# Designing a minibinder against 4-carboxymuconolactone decarboxylase

The binder covers a surface of strands and loops on 4-carboxymuconolactone decarboxylase from Campylobacterales, where hydrophobic side chains lie among charged ones. The binder itself is helical and has 67 residues. Every structure and binding outcome here is computed, not measured.

Target sequence: MQTNNFILSGILASAMLVCFTQGADLAQELTKEAKEIKGDSRIFSGEVRVTMLFEKNAWRDFSGARVHFSPKARSAWHTHPAGQTLIVTQGVIYTGTKDGIVYKAEAGESIACPPNVDHWHGAGLESSGTHIALTQYDKDSNVVWGQKLSDEEYLQAIKQTEKRK

Starting binder: QNYLARAIESGDGQAAFLYMAQLIAEEGEVTDEDIEAFEAFIRERNIPPSLRRLALELVDDAEEIRQ

In silico complex, binder last:
């Protein structure tokens, strides 16, 4: 029974891990392989791939993810209760806020997303982009999702940014 | 291995949502135990309403796959 074993094993293993670590020294963590997953269409438009690099834990109150956007792909509008920092690692990432300001960030650049500012991020029309997201928690949450970014909003933002070059 | 269970243990609601969605997309991989754990998680945690609503949609989708 994979279902029973999977959940019970995971829950049991987590409980056993908690029990063991309560009395043990902390050690460095090496994550050699992290699972890449498809971004859910409820919160992403287009093809998006997300790799959770690490979750928060008892001593680290933030998570890390690598997010790849194919051309035209982008997130829904959203906020981060405790903010988020994006570090672009490949290609270009566009990000916009409700006031109409749009930034284009290239590999090596970073974007600081203040707490509770509604924003989106994604790729360009014919370019992809990849970023690391470092997202702090405010207790139980690090993200609040809003409406998907419409095609019209997205196209306007990209065209506006490309003209400024 | 059990990425959903790990996300639930850590309290990472966004990761739990994404891993659950992936299990649903991999038809036949989502289990009754996965649904029960995920539903308990979203009920017992103070998850933002918008994420909670999306998560409950996943529960419905997963239950349809399992029937």
């Amino acid at each position: 029974m994979q279902t029973n074993n999977f959940i019970l094993s995971g829950i049991l293993a987590s409980a056993m891990l908690v029990c063991f670590t309560q009395g043990a020294d902390l050690a460095q963590e090496l994550t050699k392989e992290a699972k890449e997953i498809k971004g859910d269409s409820r919160i992403f438009s287009g093809e998006v791939r997300v790799t959770m690099l690490f979750e928060k834990n008892a001593w680290r109150d933030f998570s890390g993810a690598r997010v790849h956007f194919s051309p035209k792909a982008r997130s829904a509008w959203h906020t981060h209760p405790a903010g988020q920092t994006l570090i672009v690692t490949q290609g270009v990432i566009y990000t916009g806020t409700k006031d109409g300001i749009v930034y284009k960030a290239e590999a090596g650049e970073s974007i600081a997303c203040p707490p509770n500012v509604d924003h989106w991020h994604g790729a360009g029309l014919e370019s992809s982009g990849t970023h690391i997201a470092l997202t702090q928690y405010d207790k139980d949450s690090n993200v609040v999702w809003g409406q998907k970014l419409s095609d019209e909003e997205y196209l306007q933002a990209i065209k506006q940014t490309e003209k400024r070059k | 291995q059990n990425y959903l269970a790990r996300a639930i243990e850590s309290g990472d609601g966004q990761a739990a949502f994404l891993y659950m969605a992936q299990l649903i997309a991999e038809e036949g991989e989502v289990t009754d135990e996965d649904i029960e754990a995920f539903e308990a998680f979203i009920r017992e945690r103070n998850i933002p309403p918008s994420l909670r609503r999306l998560a409950l949609e996943l529960v419905d989708d997963a239950e349809e796959i399992r029937q």

Mutations always refer to the binder. Each trial alters the running best, initially the starting design, and is compared with it. Mutations made together share one outcome, so explanations are inferences.

## Trial 1: E26D/L54F/A55M

What follows from a shorter loop acid and larger side chains in helix 4?

Prediction: Computed binding goes up sharply, making this the running best. Phe54 keeps leucine's contacts with target Arg42 and Trp145 and also reaches Ile43, so the broad ring may cover this patch better. Binder Phe17 also gains contact with target Arg42. Met55 makes no steady contact, and Asp26 gives up the salt bridge to target Lys35.

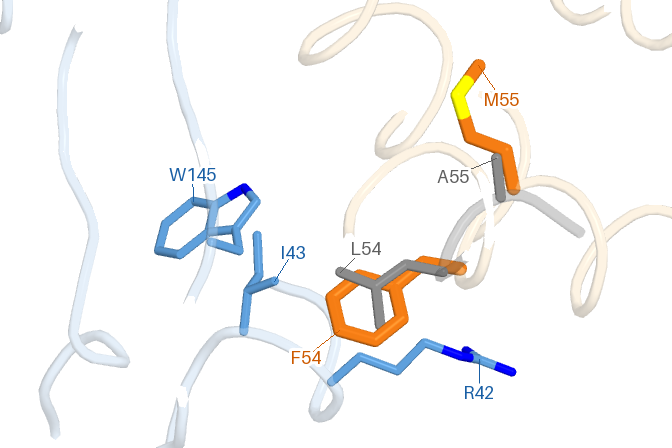
L54F/A55M beside target Arg42, Ile43 and Trp145, with old side chains gray, new ones orange and target residues blue. Only one of the repeated predictions is pictured each time, with dashes for its possible hydrogen bonds; only those that persist from model to model count as bonds in the text.

## Trial 2: D12L/N46L/S50K/E57Q

How do two loop leucines and two changes in helix 4 fare?

Prediction: The variant is far less likely to bind, by the model, and has no reliable placement. Asp12 had hydrogen-bonded to target Tyr137, which leucine's side chain cannot do, and neutral Gln57 cannot keep the salt bridge to target Arg42. The replaced Asn46 and Ser50 had formed hydrogen bonds with target Asp140 and Trp145, respectively.

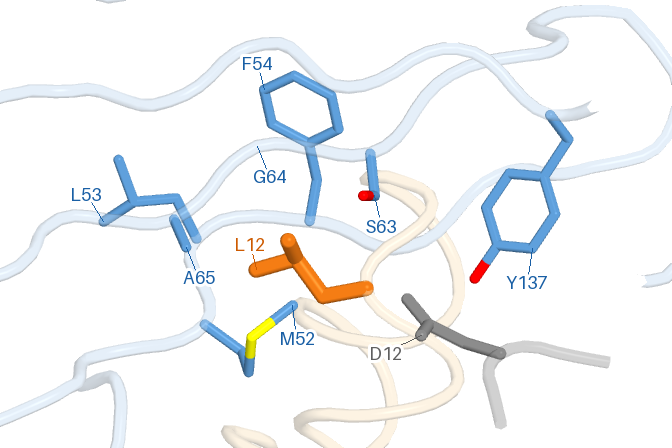
D12L overlaid on the earlier pose, near target Met52, Ser63 and Tyr137.

## Trial 3: I8L/Q14N

What do conservative swaps in helices 1 and 2 do?

Prediction: The design is predicted to bind better and becomes the running best. Like glutamine, the shorter Asn14 rests against target Val143 and Trp145 and hydrogen-bonds to the latter. Position 8 has no steady target contact either way. Binder Arg45 is no longer close to the like-charged target Lys56, but the contacts offer no clear explanation.

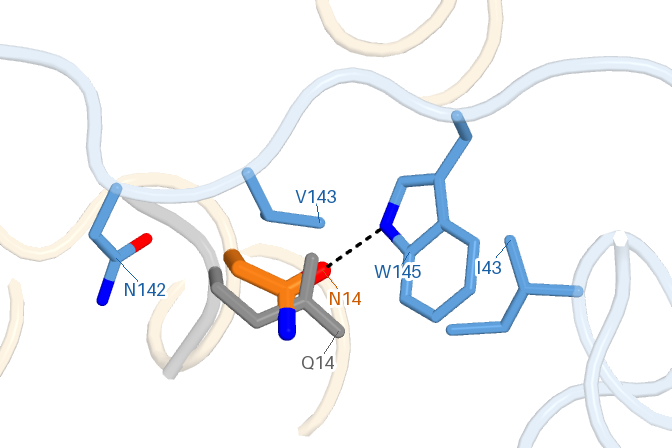
Q14N with target Ile43, Asn142, Val143 and Trp145.

## Trial 4: G11K/F17M/L18N

What happens with a loop lysine and two replacements in helix 2?

Prediction: The predicted effect is strongly negative, and the model cannot place the binder with confidence. Phe17 had lain against target Asp40, Arg42 and Ile43, a fit that flexible methionine may not reproduce. Asn18 brings a polar group to a position near target Ile37, Val50 and Met52, while Lys11 adds bulk where glycine only grazed the target.

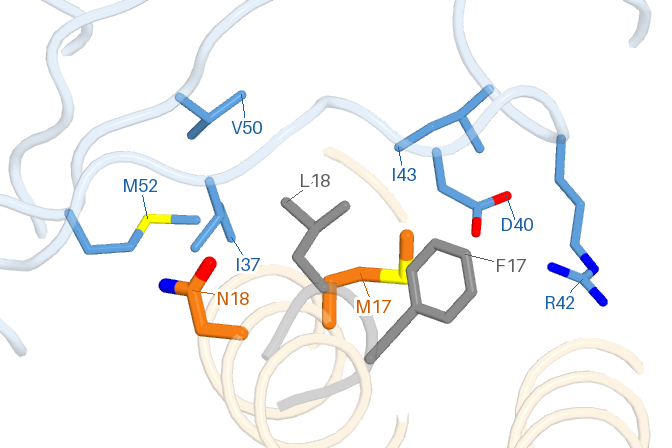
F17M/L18N overlaid on the earlier pose, with target Ile37, Asp40, Arg42, Ile43 and Met52.

## Trial 5: N14T/F17R/R45L/E57Q

How does the design respond to threonine at 14 and a rearrangement of charges?

Prediction: Computed binding goes down steeply, with no dependable pose. Leu45 and Gln57 remove the charges that paired with target Asp140 and Arg42. Arg17 puts a positive charge where the ring met target Arg42, and Thr14 may be too short for asparagine's hydrogen bond to target Trp145.

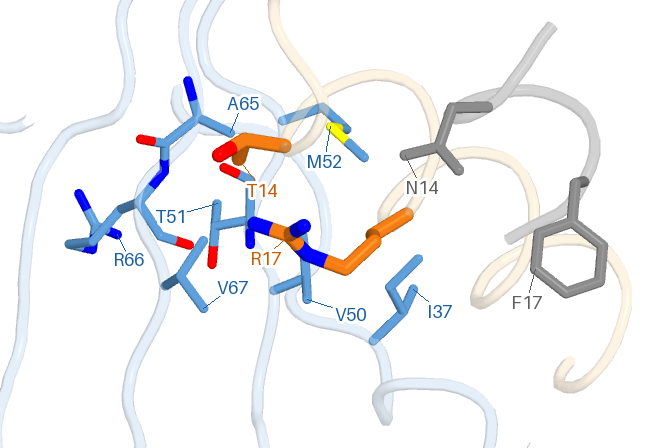
N14T/F17R overlaid on the earlier pose, with target Ile37, Val50, Met52 and Val67.

## Trial 6: F17H/N46P/S50D/E57D

What comes of a histidine, a loop proline and two aspartates?

Prediction: This variant is predicted to bind much worse. His17 hydrogen-bonds to target Asp40 but loses phenylalanine's packing against Arg42 and Ile43. Asp50 drops the hydrogen bond to the target's Trp145 backbone, and Asp57 loses the salt bridge to target Arg42, suggesting that reach matters as well as charge. Pro46, like asparagine, only skims target Asp140.

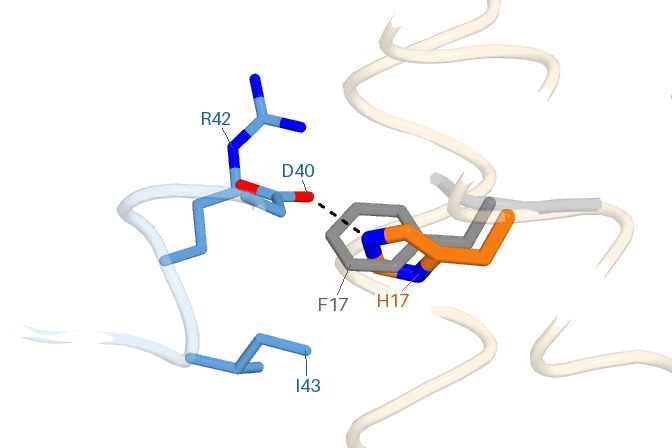
F17H with target Asp40, Arg42 and Ile43.

## Trial 7: A5E/R6V/A25E/D61E

What is the effect of adding glutamates and replacing an arginine with valine?

Prediction: The design is more likely to bind, by the model, and is carried forward as the running best. Glu25 forms a salt bridge with target Lys38 where alanine had no steady contact. Glu61 pairs with target Arg42, which aspartate had only brushed in the preceding running best. These gains may outweigh Val6 giving up the salt bridge to target Glu55, an acid that binder Asp12 now approaches. Glu5 makes no steady contact.

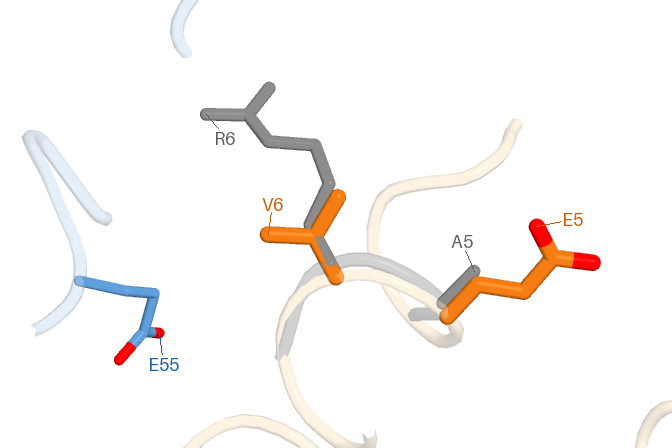
R6V/A5E with target Glu55.

## Trial 8: Y3E/L18M/Q22L

How does an acid in helix 1 combine with methionine and leucine in helix 2?

Prediction: Computed binding goes down markedly. Met18 packs more fully than leucine, against target Ile37, Phe44, Val50 and Met52, and Glu3 still touches target Lys35. Leu22 contacts target Lys35 and Ile37 but cannot make glutamine's hydrogen bond to the Lys38 backbone. That bond, or the tyrosine ring, may matter more than the added packing.

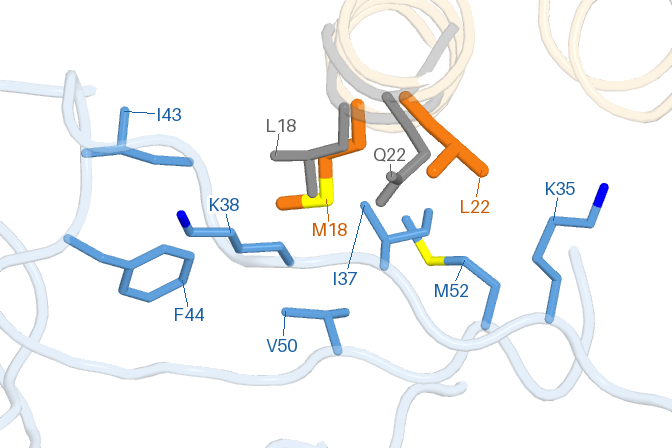
L18M/Q22L with target Lys35, Ile37, Lys38, Phe44, Val50 and Met52.

## Trial 9: G11R/A15S/R45Q/L58F

What if one loop gains an arginine and another loses one, alongside two helix changes?

Prediction: The variant is predicted to bind far worse, and its position is uncertain. Gln45 lacks the charge that paired with target Asp140, and Ser15 adds a hydroxyl where alanine met target Met52. Arg11 and Phe58 enlarge residues that only lightly touched the target, which could cause crowding.

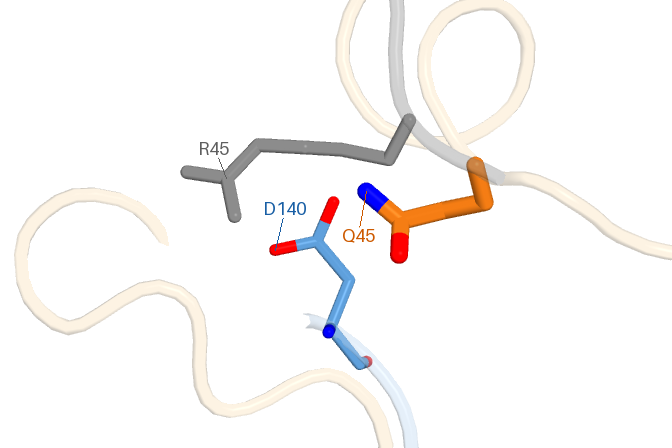
R45Q overlaid on the earlier pose, with target Asp140.

## Trial 10: A15R/Y19I

What happens when one side chain in helix 2 grows and another shrinks?

Prediction: Computed binding is about unchanged, so the running best stays. Arg15 keeps alanine's contact with target Met52, hydrogen-bonds to the backbone of target Phe54 and Gly64, and pairs with Glu55. Ile19 still meets target Met52 but loses tyrosine's contact with Ile37. Gains and losses may cancel.

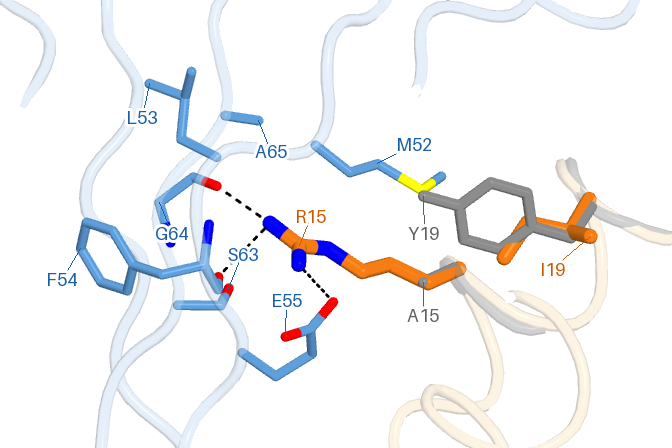
A15R/Y19I with target Met52, Phe54, Glu55 and Gly64.

## Trial 11: V6R/A15Y/F38L/L58M

How does restoring Arg6 work with tyrosine at 15 and two hydrophobic swaps?

Prediction: The predicted effect is negative. Arg6 regains its salt bridge to target Glu55, and Met58 settles against target Arg42. Tyr15 contacts target Met52, Glu55 and Ser63 and hydrogen-bonds to the Phe54 and Gly64 backbone. These additions do not explain the decline. Binder position 38, in helix 3, has no steady target contact, so losing its ring might affect the binder's own fold.

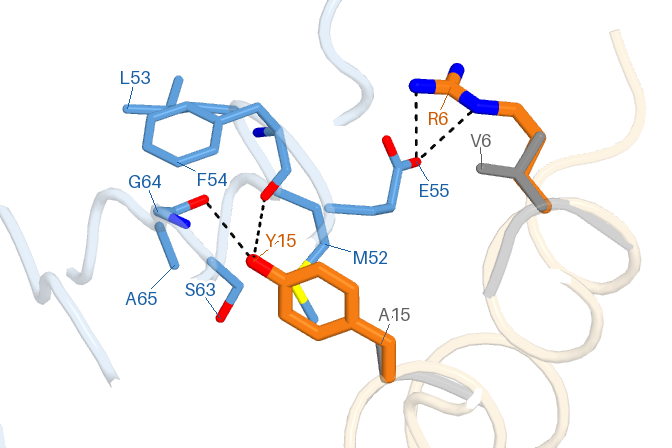
A15Y/V6R with target Met52, Phe54, Glu55, Ser63 and Gly64.

## Trial 12: D12I/E25R/F54Q

What follows from a hydrophobic loop residue, a charge reversal and a polar replacement for a ring?

Prediction: By the model, the design is much less likely to bind, and no trustworthy pose emerges. Ile12 removes an acid near target Glu55, but also the group that hydrogen-bonded to Tyr137. Arg25 could repel target Lys38, and Gln54 removes the ring that covered target Arg42, Ile43 and Trp145.

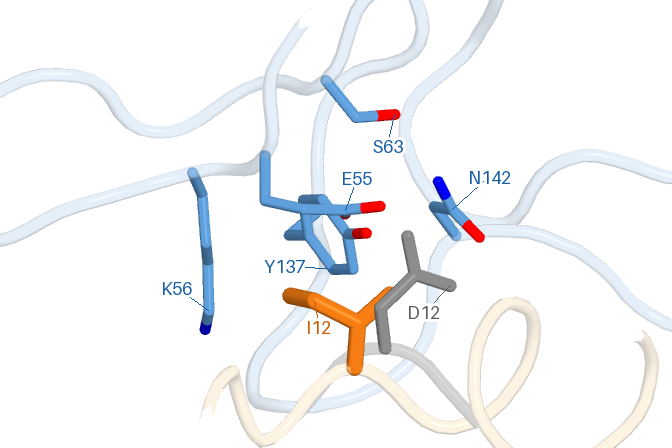
D12I with target Glu55, Lys56, Ser63, Tyr137 and Asn142.

## Trial 13: S10A/D12G/E57I/L58E

What if positions 10 and 12 shrink while an acid moves along helix 4?

Prediction: Computed binding goes down heavily, leaving the placement unresolved. Ser10 and Asp12 had both touched target Glu55, and Gly12 has no side chain to bond with target Tyr137. Ile57 cannot form a salt bridge with target Arg42, and the neighbouring Glu58 apparently does not rescue the design.

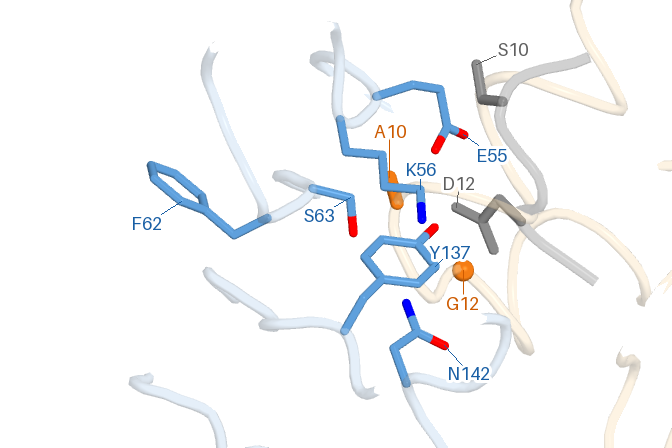
D12G/S10A overlaid on the earlier pose, with target Glu55, Lys56 and Tyr137.

## Trial 14: S10E/N14M/F17Q/P48L

How do changes across the first two helices combine with replacing a loop proline?

Prediction: The predicted effect is severely negative, with no convincing pose. Met14 lacks the amide that bonded to target Trp145, and Gln17 lacks the ring that met target Ile43. Glu10 may repel target Glu55, while Leu48 could loosen the loop where proline rested on target Ser141 and Val144.

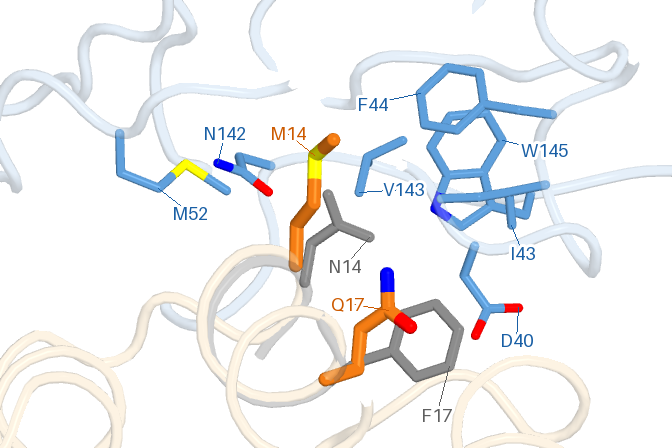
N14M/F17Q overlaid on the earlier pose, with target Asp40, Ile43, Val143 and Trp145.

## Trial 15: A15V/L18D/Y19W

What do two bulkier residues and an aspartate do in helix 2?

Prediction: The design is predicted to bind considerably worse and cannot be positioned reliably. Ala15 and Tyr19 had both lain against target Met52, but size alone is a weak explanation, since position 15 accommodated arginine in trial 10. Asp18 is a plausible culprit, placing a negative charge near hydrophobic target residues and Asp40.

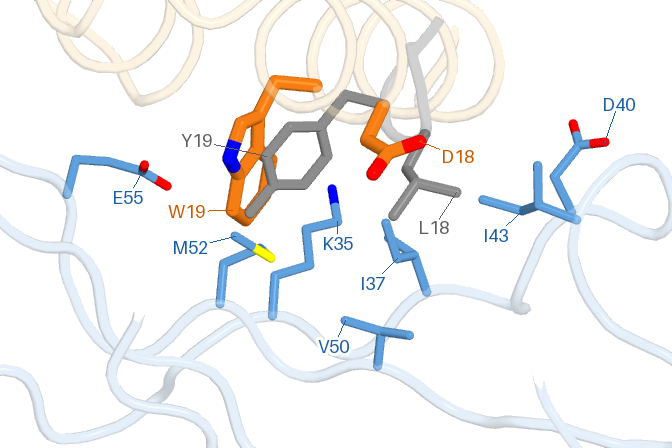
L18D/Y19W with target Ile37, Asp40, Ile43, Val50 and Met52.

## Trial 16: Y3K/G11N/N14W

What results from lysine at 3, asparagine at 11 and tryptophan at 14?

Prediction: The variant is far less likely to bind, by the model. Trp14 still contacts target Val143 and Trp145 but loses the hydrogen bond, and Lys3 loses tyrosine's contact with target Lys35. Asn11 gains a hydrogen bond to target Asp140, which seems insufficient to compensate.

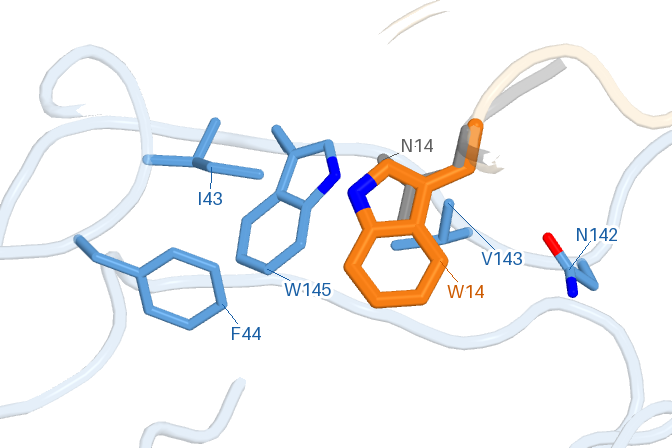
N14W with target Ile43, Phe44, Val143 and Trp145.

## What this target wants from a binder

The best design comes from trial 7 and carries the mutations of trials 1, 3 and 7. It is predicted to bind far better than the start, with a confidently modelled interface.

Final binder: QNYLEVALESGDGNAAFLYMAQLIEDEGEVTDEDIEAFEAFIRERNIPPSLRRFMLELVDEAEEIRQ

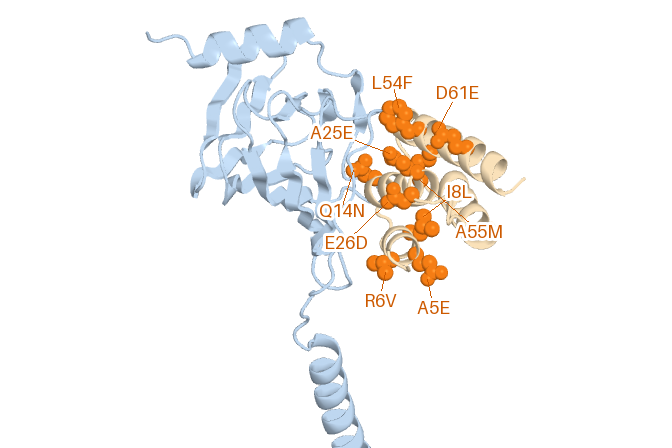
The final complex, with the target pale blue, the binder pale orange and side chains that differ from the start as orange spheres.

The predictions favor aromatic rings at binder positions 17 and 54, covering target Arg42 and Ile43, with Phe54 also reaching Trp145. Binder Ala15 and Tyr19 cover target Met52, though the Arg15/Ile19 pair does about as well. Binder Tyr3 and Pro48 add packing at target Lys35 and Val144, respectively.

Around this packing, the model favors hydrogen bonds from binder Asp12 to target Tyr137, from a short amide at 14 to Trp145, and from Gln22 and Ser50 to the target backbone. It also favors glutamates at 57 and 61 for target Arg42, glutamate at 25 for target Lys38, and arginine at 45 for target Asp140.

The predictions argue against replacing these rings, removing these polar partners, enlarging binder Gly11 or making position 18 polar, although no such mutation is tested alone. Extra contacts by themselves do not ensure better computed binding.